# Designing a minibinder against a TfoX N-terminal domain-containing protein

The starting design is a helical minibinder of 86 residues that lays its first two helices across the strands and loops of its target, a TfoX N-terminal domain-containing protein from Pseudomonadota. Every structure and binding effect described here is computed rather than measured.

Target sequence: MLLGPVVPRGMFGGWGFFLDGTMIALVAGEALYLKTDATTRPRFEAAGSEAFVYRSRKGPVAMSYWRAPAGSEADPGAMLPWAELAVAAARRAATRKASRQQR

Starting binder sequence: DEDDAEDLLEAFFNLYQMFGGGTDAADMIFEALFEDFAEQQGKENVERLIRRKERVVRRREGRMTPEKRRTMRRLLRLMRRAVRAL

Folding the sequences together gives this model.
């Protein structure tokens, strides 16, 4: 990835990818999921992606991590635009967290 | 209610175990995922949920293996850490 130092965490059954202490992506099973937020999620929806989901008795609970769109895993060039969206979403989340801690 | 809290706790337990529960890596991944969940649900709502889950674990721990009990307690600590970050 061309986004600075990304630190993979994990080994068995899945991986998390962290940039500056914030998770930007995870691998669960065979699928890569990228962090999204309200700003970026429509792009993932338009690409036919789907959220990483917990299931409960009250129904599915969608997370802000969305599957990398079809074709994006073909090469680094195809992945880069989506990885940039994940980093942007993660940076916005980190900014919100820092603001809450100053209060 | 308690049945809903127990179902969700098992779902989080299974997710945590998928990433190699009991490892530092699994802790980091789960904490990030739970922080994301908590941000969406609201801090106060999640704090109530954690208290319900703690009660469920306390009432049911005699029916858990020692290993599952340790893992559930570790999981609850991670949930609390994630919510504190909100």
């Amino acid at each position: 990835m061309l986004l600075g130092p990304v630190v993979p965490r994990g080994m068995f059954g899945g991986w998390g990818f962290f940039l500056d202490g914030t998770m930007i992506a995870l691998v669960a099973g065979e699928a890569l999921y990228l962090k999204t937020d309200a700003t970026t999620r429509p792009r993932f929806e338009a690409a036919g992606s789907e959220a990483f989901v917990y299931r409960s008795r009250k129904g599915p609970v969608a997370m802000s991590y969305w599957r990398a769109p079809a074709g994006s895993e073909a090469d680094p060039g195809a992945m880069l635009p989506w990885a940039e969206l994940a980093v942007a979403a993660a940076r916005r989340a980190a900014t919100r967290k820092a603001s809450r801690q100053q209060r | 209610d308690e049945d809903d809290a127990e179902d969700l706790l098992e779902a989080f337990f299974n997710l945590y175990q998928m990433f190699g529960g009991g490892t530092d890596a699994a802790d980091m991944i789960f904490e990030a995922l739970f922080e994301d969940f908590a941000e969406q649900q609201g801090k106060e709502n999640v704090e109530r949920l954690i208290r319900r889950k703690e009660r469920v674990v306390r009432r049911r721990e005699g029916r858990m293996t020692p290993e599952k009990r340790r893992t559930m307690r570790r999981l609850l600590r991670l949930m609390r850490r994630a919510v504190r970050a909100l």

On binder helix 1, Asp4 and Asp7 form salt bridges with target Lys58 and Arg57, while Phe12, Leu15 and Phe19 cover target Tyr54, Phe52, Leu26 and Gly14. On helix 2, Met28, Ile29, Ala32, Leu33 and Phe37 meet a hydrophobic surface that includes target Phe18, Met23 and Met63. Binder Asp36 hydrogen-bonds to target Ser64, and binder Glu35 and Glu39 face the target's basic Arg96, Lys97 and Arg100. Each candidate makes substitutions in the best design so far and is compared with it.

## 1. Leu15Val/Phe19Asn/Ala32Gln

For Leu15Val/Phe19Asn/Ala32Gln, the model expects binding to fall sharply. Originally, binder Leu15 rests on target Phe52 and Tyr54, Phe19 on target Gly14 and Leu26, and Ala32 on target Met23. The variant cannot be placed reliably, so its contacts are unknown. Shortening one hydrophobic side chain and making the others polar plausibly undermines the packing, but no single substitution can be blamed. The starting design stays.

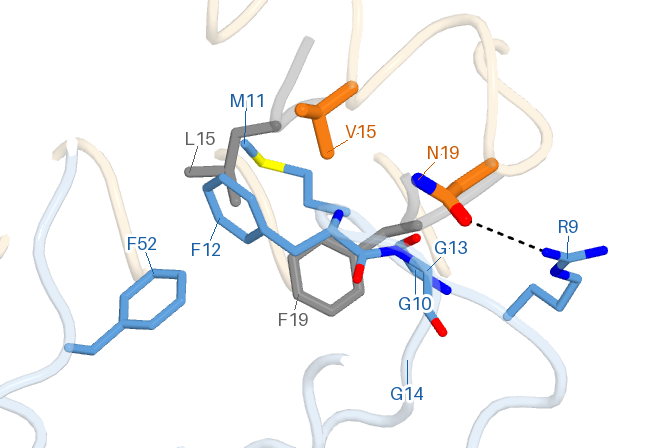
Phe19Asn and Leu15Val, with old side chains gray, new ones orange, and target residues, including Gly14 and Phe52, blue. Throughout, dashed lines are the polar contacts of just the one model drawn; the text counts only contacts that most of the models share.

## 2. Asp7Trp

Asp7Trp is predicted to leave the design a weaker binder. On helix 1, tryptophan still lies against target Arg57 and also reaches target Ser56, but it cannot reproduce the aspartate's salt bridge. Binder Leu86 also loses contact with target Arg100. Charge pairing appears to be worth more than added surface at this basic loop, and Asp7 is kept.

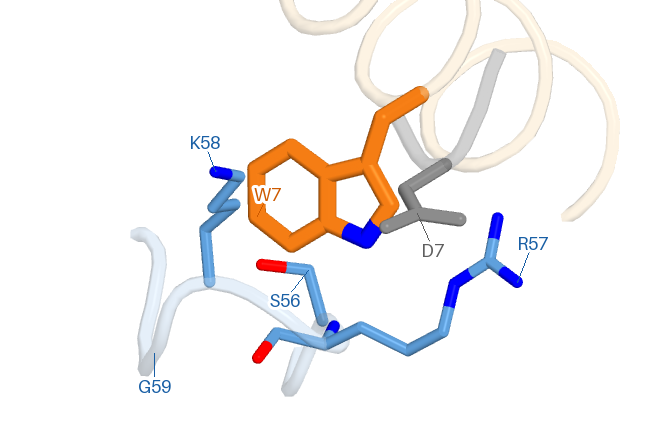
Asp7Trp beside target Ser56, Arg57 and Lys58.

## 3. Met28Glu/Ile29Val/Ala32Glu

For the Met28Glu/Ile29Val/Ala32Glu variant, the computed verdict is detrimental. On helix 2, Glu28 trades packing against target Phe18 for a salt bridge with target Arg9. Val29 leaves target Trp15 and Gly16 and picks up Met11, while Glu32 lies against target Phe18 and Met23. Placing a carboxylate on that hydrophobic patch may cost more than the salt bridge returns, although the effects cannot be separated. None of these substitutions is kept.

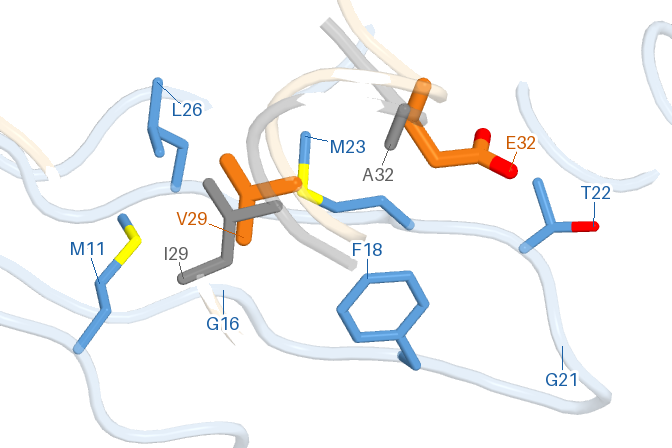
Ile29Val and Ala32Glu with target Met11, Phe18 and Met23.

## 4. Ile29Glu

Within the binder, the Ile29Glu change greatly decreases predicted affinity for the target. Isoleucine nestles among target Trp15, Gly16, Phe18 and Met23, whereas the glutamate variant has no dependable bound arrangement. A charge buried here would probably have to shed its water with little compensation. The starting design remains the best so far.

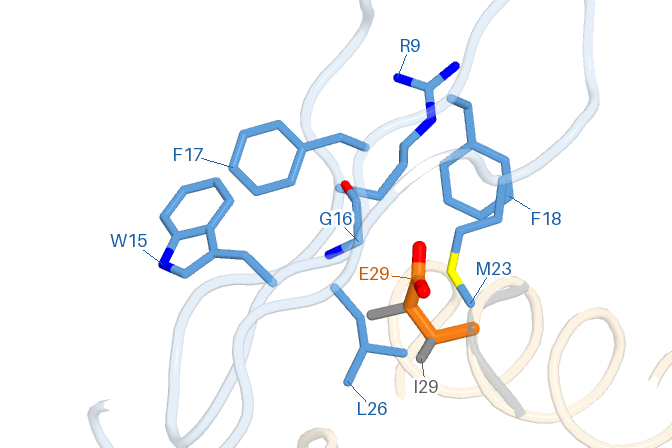
Ile29Glu, laid onto the earlier design's pose, among target Trp15, Gly16, Phe18 and Met23.

## 5. Leu8Glu/Ala25Asp/Gln40Lys

The predicted effect of Leu8Glu/Ala25Asp/Gln40Lys is that binding gets stronger. On helix 2, Ala25 has no lasting partner, but Asp25 forms a salt bridge with target Arg9 and a hydrogen bond to the backbone of target Gly10. Lys40 turns a glancing contact into a hydrogen bond to the backbone of target Ala62. On helix 1, Glu8 only grazes the target, like the leucine it replaces. The new polar contacts plausibly secure helix 2 at both ends, though the credit belongs to the group. All three substitutions are carried forward.

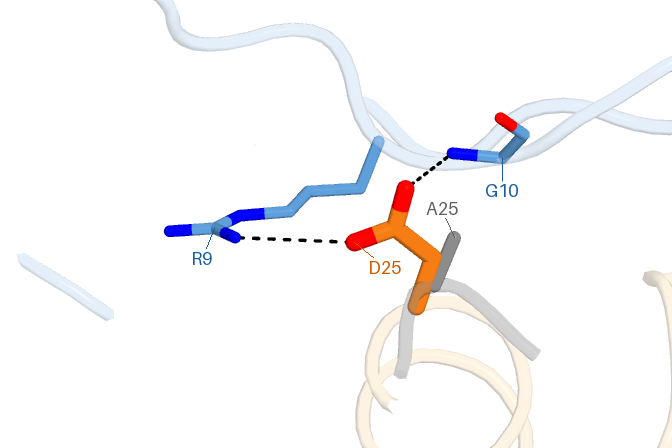
Ala25Asp beside target Arg9 and Gly10.

## 6. Met28Leu

For Met28Leu, the model expects binding to hold. Leucine lies against target Arg9 and Phe18 just as methionine does, and binder Glu35 adds some packing against target Lys97. Either medium-sized hydrophobic side chain seems adequate at this helix 2 position. With no clear gain, Met28 stays.

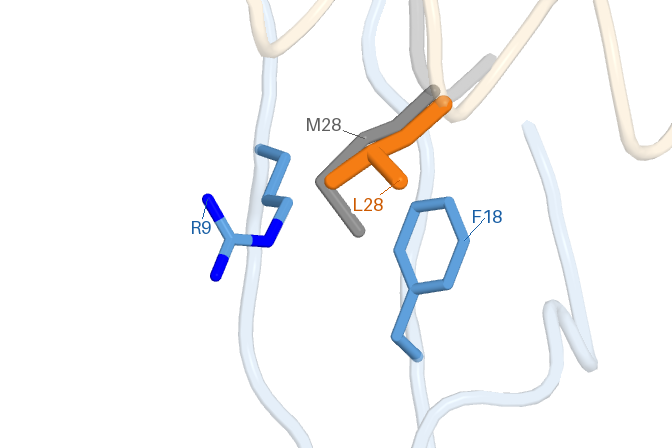
Met28Leu next to target Arg9 and Phe18.

## 7. Glu39Gln

Glu39Gln is predicted to leave the design about as good a binder. The neutral amide on helix 2 gives up a salt bridge with target Arg96 and merely brushes target Arg100. Binder Lys40 loses its bond to target Ala62 and approaches the like-charged target Arg41, while both it and binder Asp36 gain contact with target Met63. The charge at position 39 thus appears dispensable, but the substitution is not adopted.

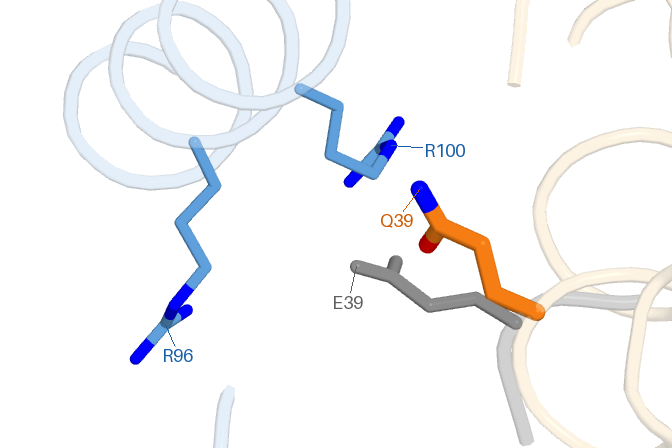
Glu39Gln near target Arg96 and Arg100.

## 8. Ile29Met

The Ile29Met variant is modelled as detrimental to binding. Methionine keeps isoleucine's contacts with target Gly16, Phe18 and Met23 and adds Trp15. However, binder Asp25 loses its hydrogen bond and packing with target Gly10, and binder Phe19 leaves target Gly14. The longer side chain may crowd the site and displace its neighbours, so touching more of the target need not help. The substitution is dropped.

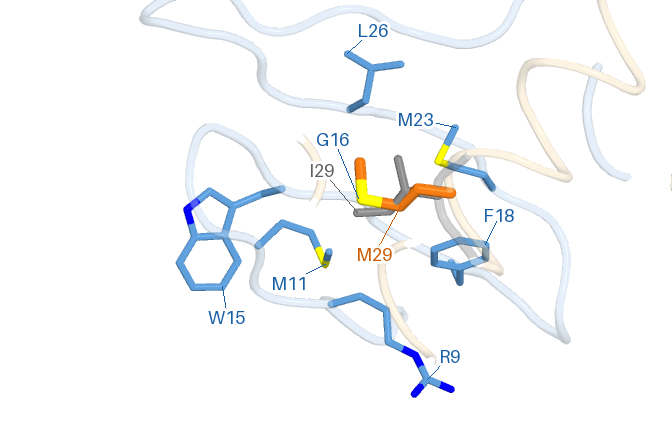
Ile29Met among target Trp15, Gly16, Phe18 and Met23.

## 9. Ala11Phe

Within the binder, the Ala11Phe change does not appreciably alter predicted affinity. Both side chains touch target Tyr54 from helix 1, and in the variant binder Glu8 also hydrogen-bonds to that tyrosine. There seems to be room for a ring, but it finds no new partner. Ala11 is retained.

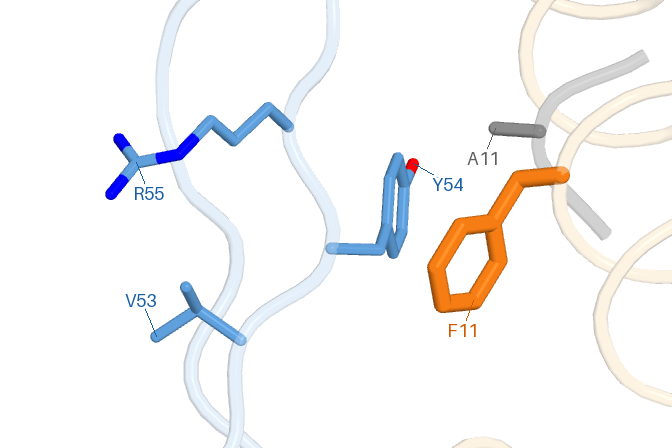
Ala11Phe alongside target Val53, Tyr54 and Arg55.

## 10. Asp36Glu

The expected effect of Asp36Glu is that binding gets weaker. On helix 2, glutamate preserves the hydrogen bonds to the side chain and backbone of target Ser64, exchanges packing against target Tyr65 for Met63, and gains a salt bridge with target Lys35. These contacts do not explain the decline. Perhaps the longer, more flexible side chain pays more to hold the same bonds. Asp36 stays.

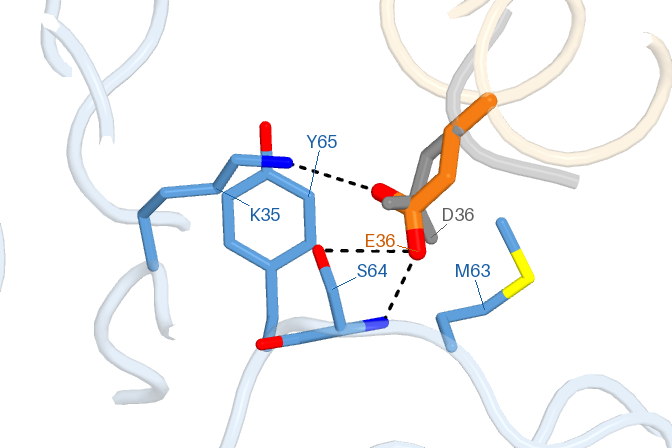
Asp36Glu with target Lys35, Met63, Ser64 and Tyr65.

## 11. Asp25Phe

For Asp25Phe, the model expects binding to fall. Phenylalanine settles against target Trp15 but forfeits the salt bridge with target Arg9 and the hydrogen bond to target Gly10. Gains elsewhere, such as binder Phe19 reaching target Leu26, do not offset this. The result suggests that a small acid suits this site better than an aromatic ring, and Asp25 is kept.

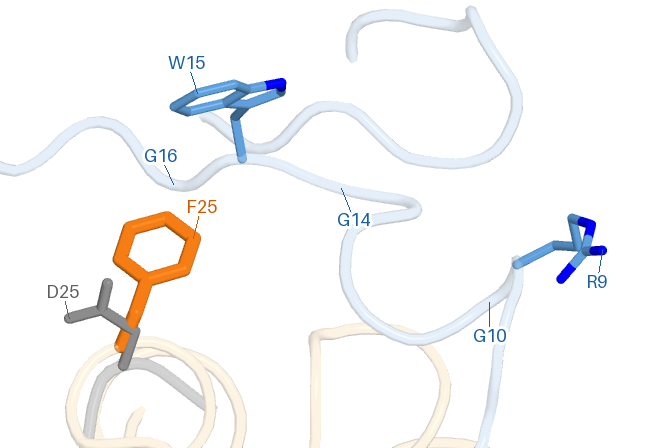
Asp25Phe near target Arg9, Gly10 and Trp15.

## 12. Lys53Met

Lys53Met is predicted to make the design a stronger binder. Position 53 lies on helix 3, where neither residue maintains contact with the target. Elsewhere, binder Glu35 gains a salt bridge with target Arg100, and binder Glu39 loses its pairing with target Arg96. Binder Lys40 moves its hydrogen bond from target Ala62 to Ser64 and nears target Arg41. These mixed shifts offer no clear explanation, though an indirect effect through the binder's own packing is possible. Met53 is carried forward.

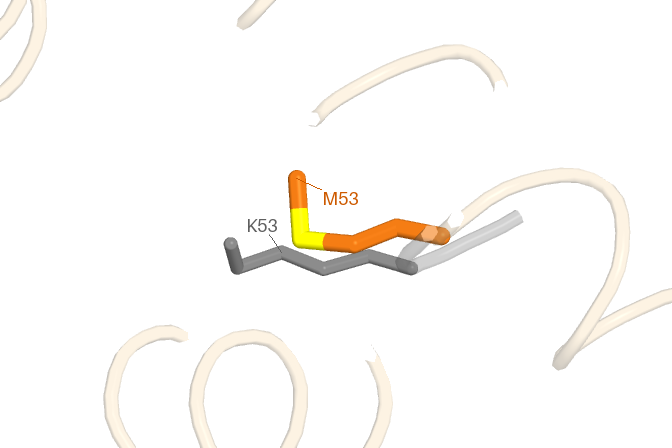
Lys53Met, with no target residue close enough to be drawn.

## 13. Met28Leu

For Met28Leu, now in the design containing Met53, the computed verdict is inconsequential. Leucine again takes over methionine's contacts with target Arg9 and Phe18, and other contacts are unchanged. Agreement across both backgrounds suggests that these residues are interchangeable here. The best design so far keeps Met28.

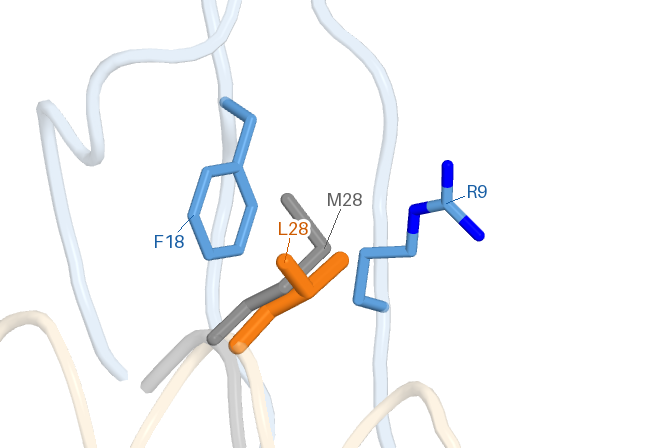
Met28Leu with target Arg9 and Phe18.

## 14. Glu8Leu/Met28Glu/Glu35Pro

Within the binder, the Glu8Leu/Met28Glu/Glu35Pro changes sharply decrease modelled affinity. Beforehand, binder Glu8 only skims the target, Met28 rests on target Arg9 and Phe18, and Glu35 pairs with target Lys97 and Arg100. No trustworthy complex emerges for the variant. Proline removes a charge and, lacking a backbone amide hydrogen, may disrupt helix 2, while Glu28 puts a charge in place of hydrophobic packing. Their separate effects are unknown, and the whole set is discarded.

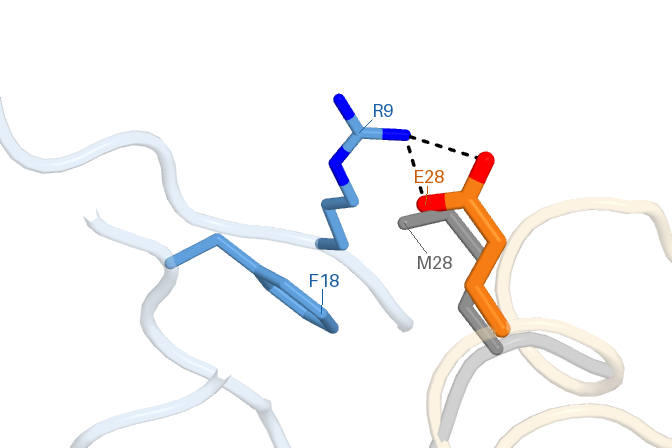
Met28Glu beside target Arg9 and Phe18.

## 15. Ile29Thr

The predicted effect of Ile29Thr is that binding gets stronger. Threonine gives up contact with target Phe18, keeps target Met23, and hydrogen-bonds to the backbone of target Gly16, which isoleucine only touches. Binder Leu33 also reaches target Leu26. Threonine apparently satisfies a backbone polar group without glutamate's charge or methionine's length. The similarly sized valine, tried only within a weaker-ranked group, lacks the necessary hydroxyl. Thr29 is carried forward.

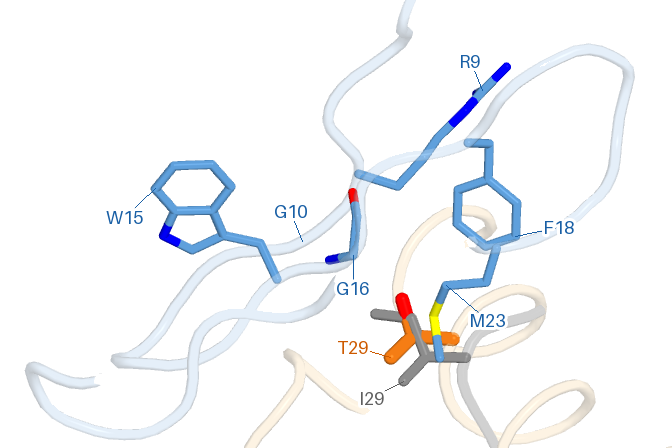
Ile29Thr among target Gly16, Phe18 and Met23.

## 16. Glu8Val/Leu15Phe/Lys40Gln

For Glu8Val/Leu15Phe/Lys40Gln, the model expects binding to fall steeply. In the best design so far, binder Glu8 hydrogen-bonds to target Tyr54, Ser56 and the Arg57 backbone, whereas valine only leans on Tyr54. Gln40 stays against target Met63 but lacks lysine's bond to target Ser64. Phe15 adds target Phe52, yet binder Thr29 and Leu33 lose target Met23, and new salt bridges from binder Asp3 and Asp4 do not compensate. Lost hydrogen bonds and disturbed central packing may both contribute. None of these substitutions is kept.

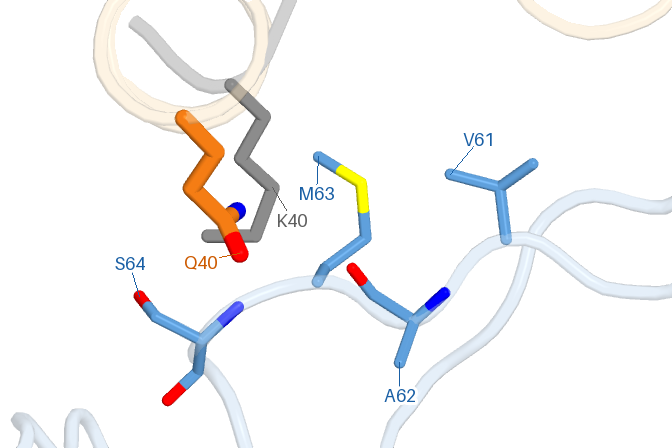
Lys40Gln next to target Ala62, Met63 and Ser64.

## The resulting design

Candidate 15 is the best overall. It carries Leu8Glu/Ala25Asp/Ile29Thr/Gln40Lys/Lys53Met, has a confidently modelled interface, and is predicted to bind far better than the starting design.

Final binder sequence: DEDDAEDELEAFFNLYQMFGGGTDDADMTFEALFEDFAEKQGKENVERLIRRMERVVRRREGRMTPEKRRTMRRLLRLMRRAVRAL

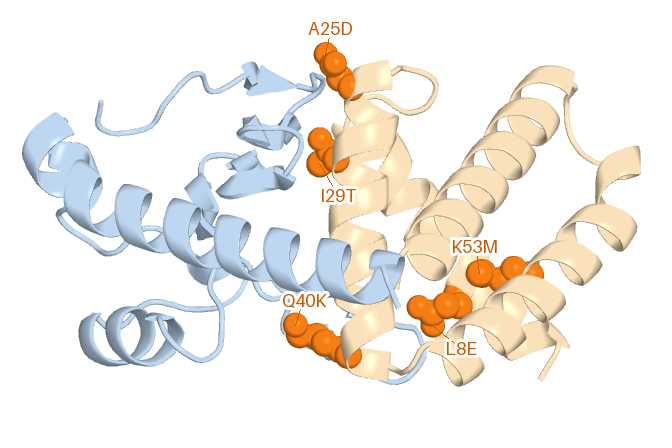
The whole final complex, with the target pale blue, the binder pale orange, and side chains that differ from the start as orange spheres.

## What this target wants from a binder

The predictions favor a hydrophobic centre with well-placed polar anchors. Binder Ala32, Leu33 and Phe37 cover the surface around target Met23, Met63 and Val61, while binder Phe12, Leu15 and Phe19 meet target Tyr54 and Gly14. None of these was varied alone. At binder position 29, threonine does best among the residues tried, probably because it is small, neutral and able to bond to target Gly16.

Around that centre, the predictions favor aspartate at binder position 7 for target Arg57, at 25 for target Arg9 and Gly10, and at 36 for target Ser64. Binder Glu8, Glu35 and Lys40 add polar contacts, though their support comes from grouped substitutions. Away from the interface, binder position 53 prefers methionine to lysine. There is latitude at binder positions 11 (alanine or phenylalanine), 28 (methionine or leucine) and 39 (glutamate or glutamine).

The predictions argue against a charged or long side chain at binder position 29, aromatic replacements for Asp7 or Asp25, and lengthening Asp36. More tentatively, they discourage proline within helix 2 and polar or charged residues at binder positions 19, 28 and 32.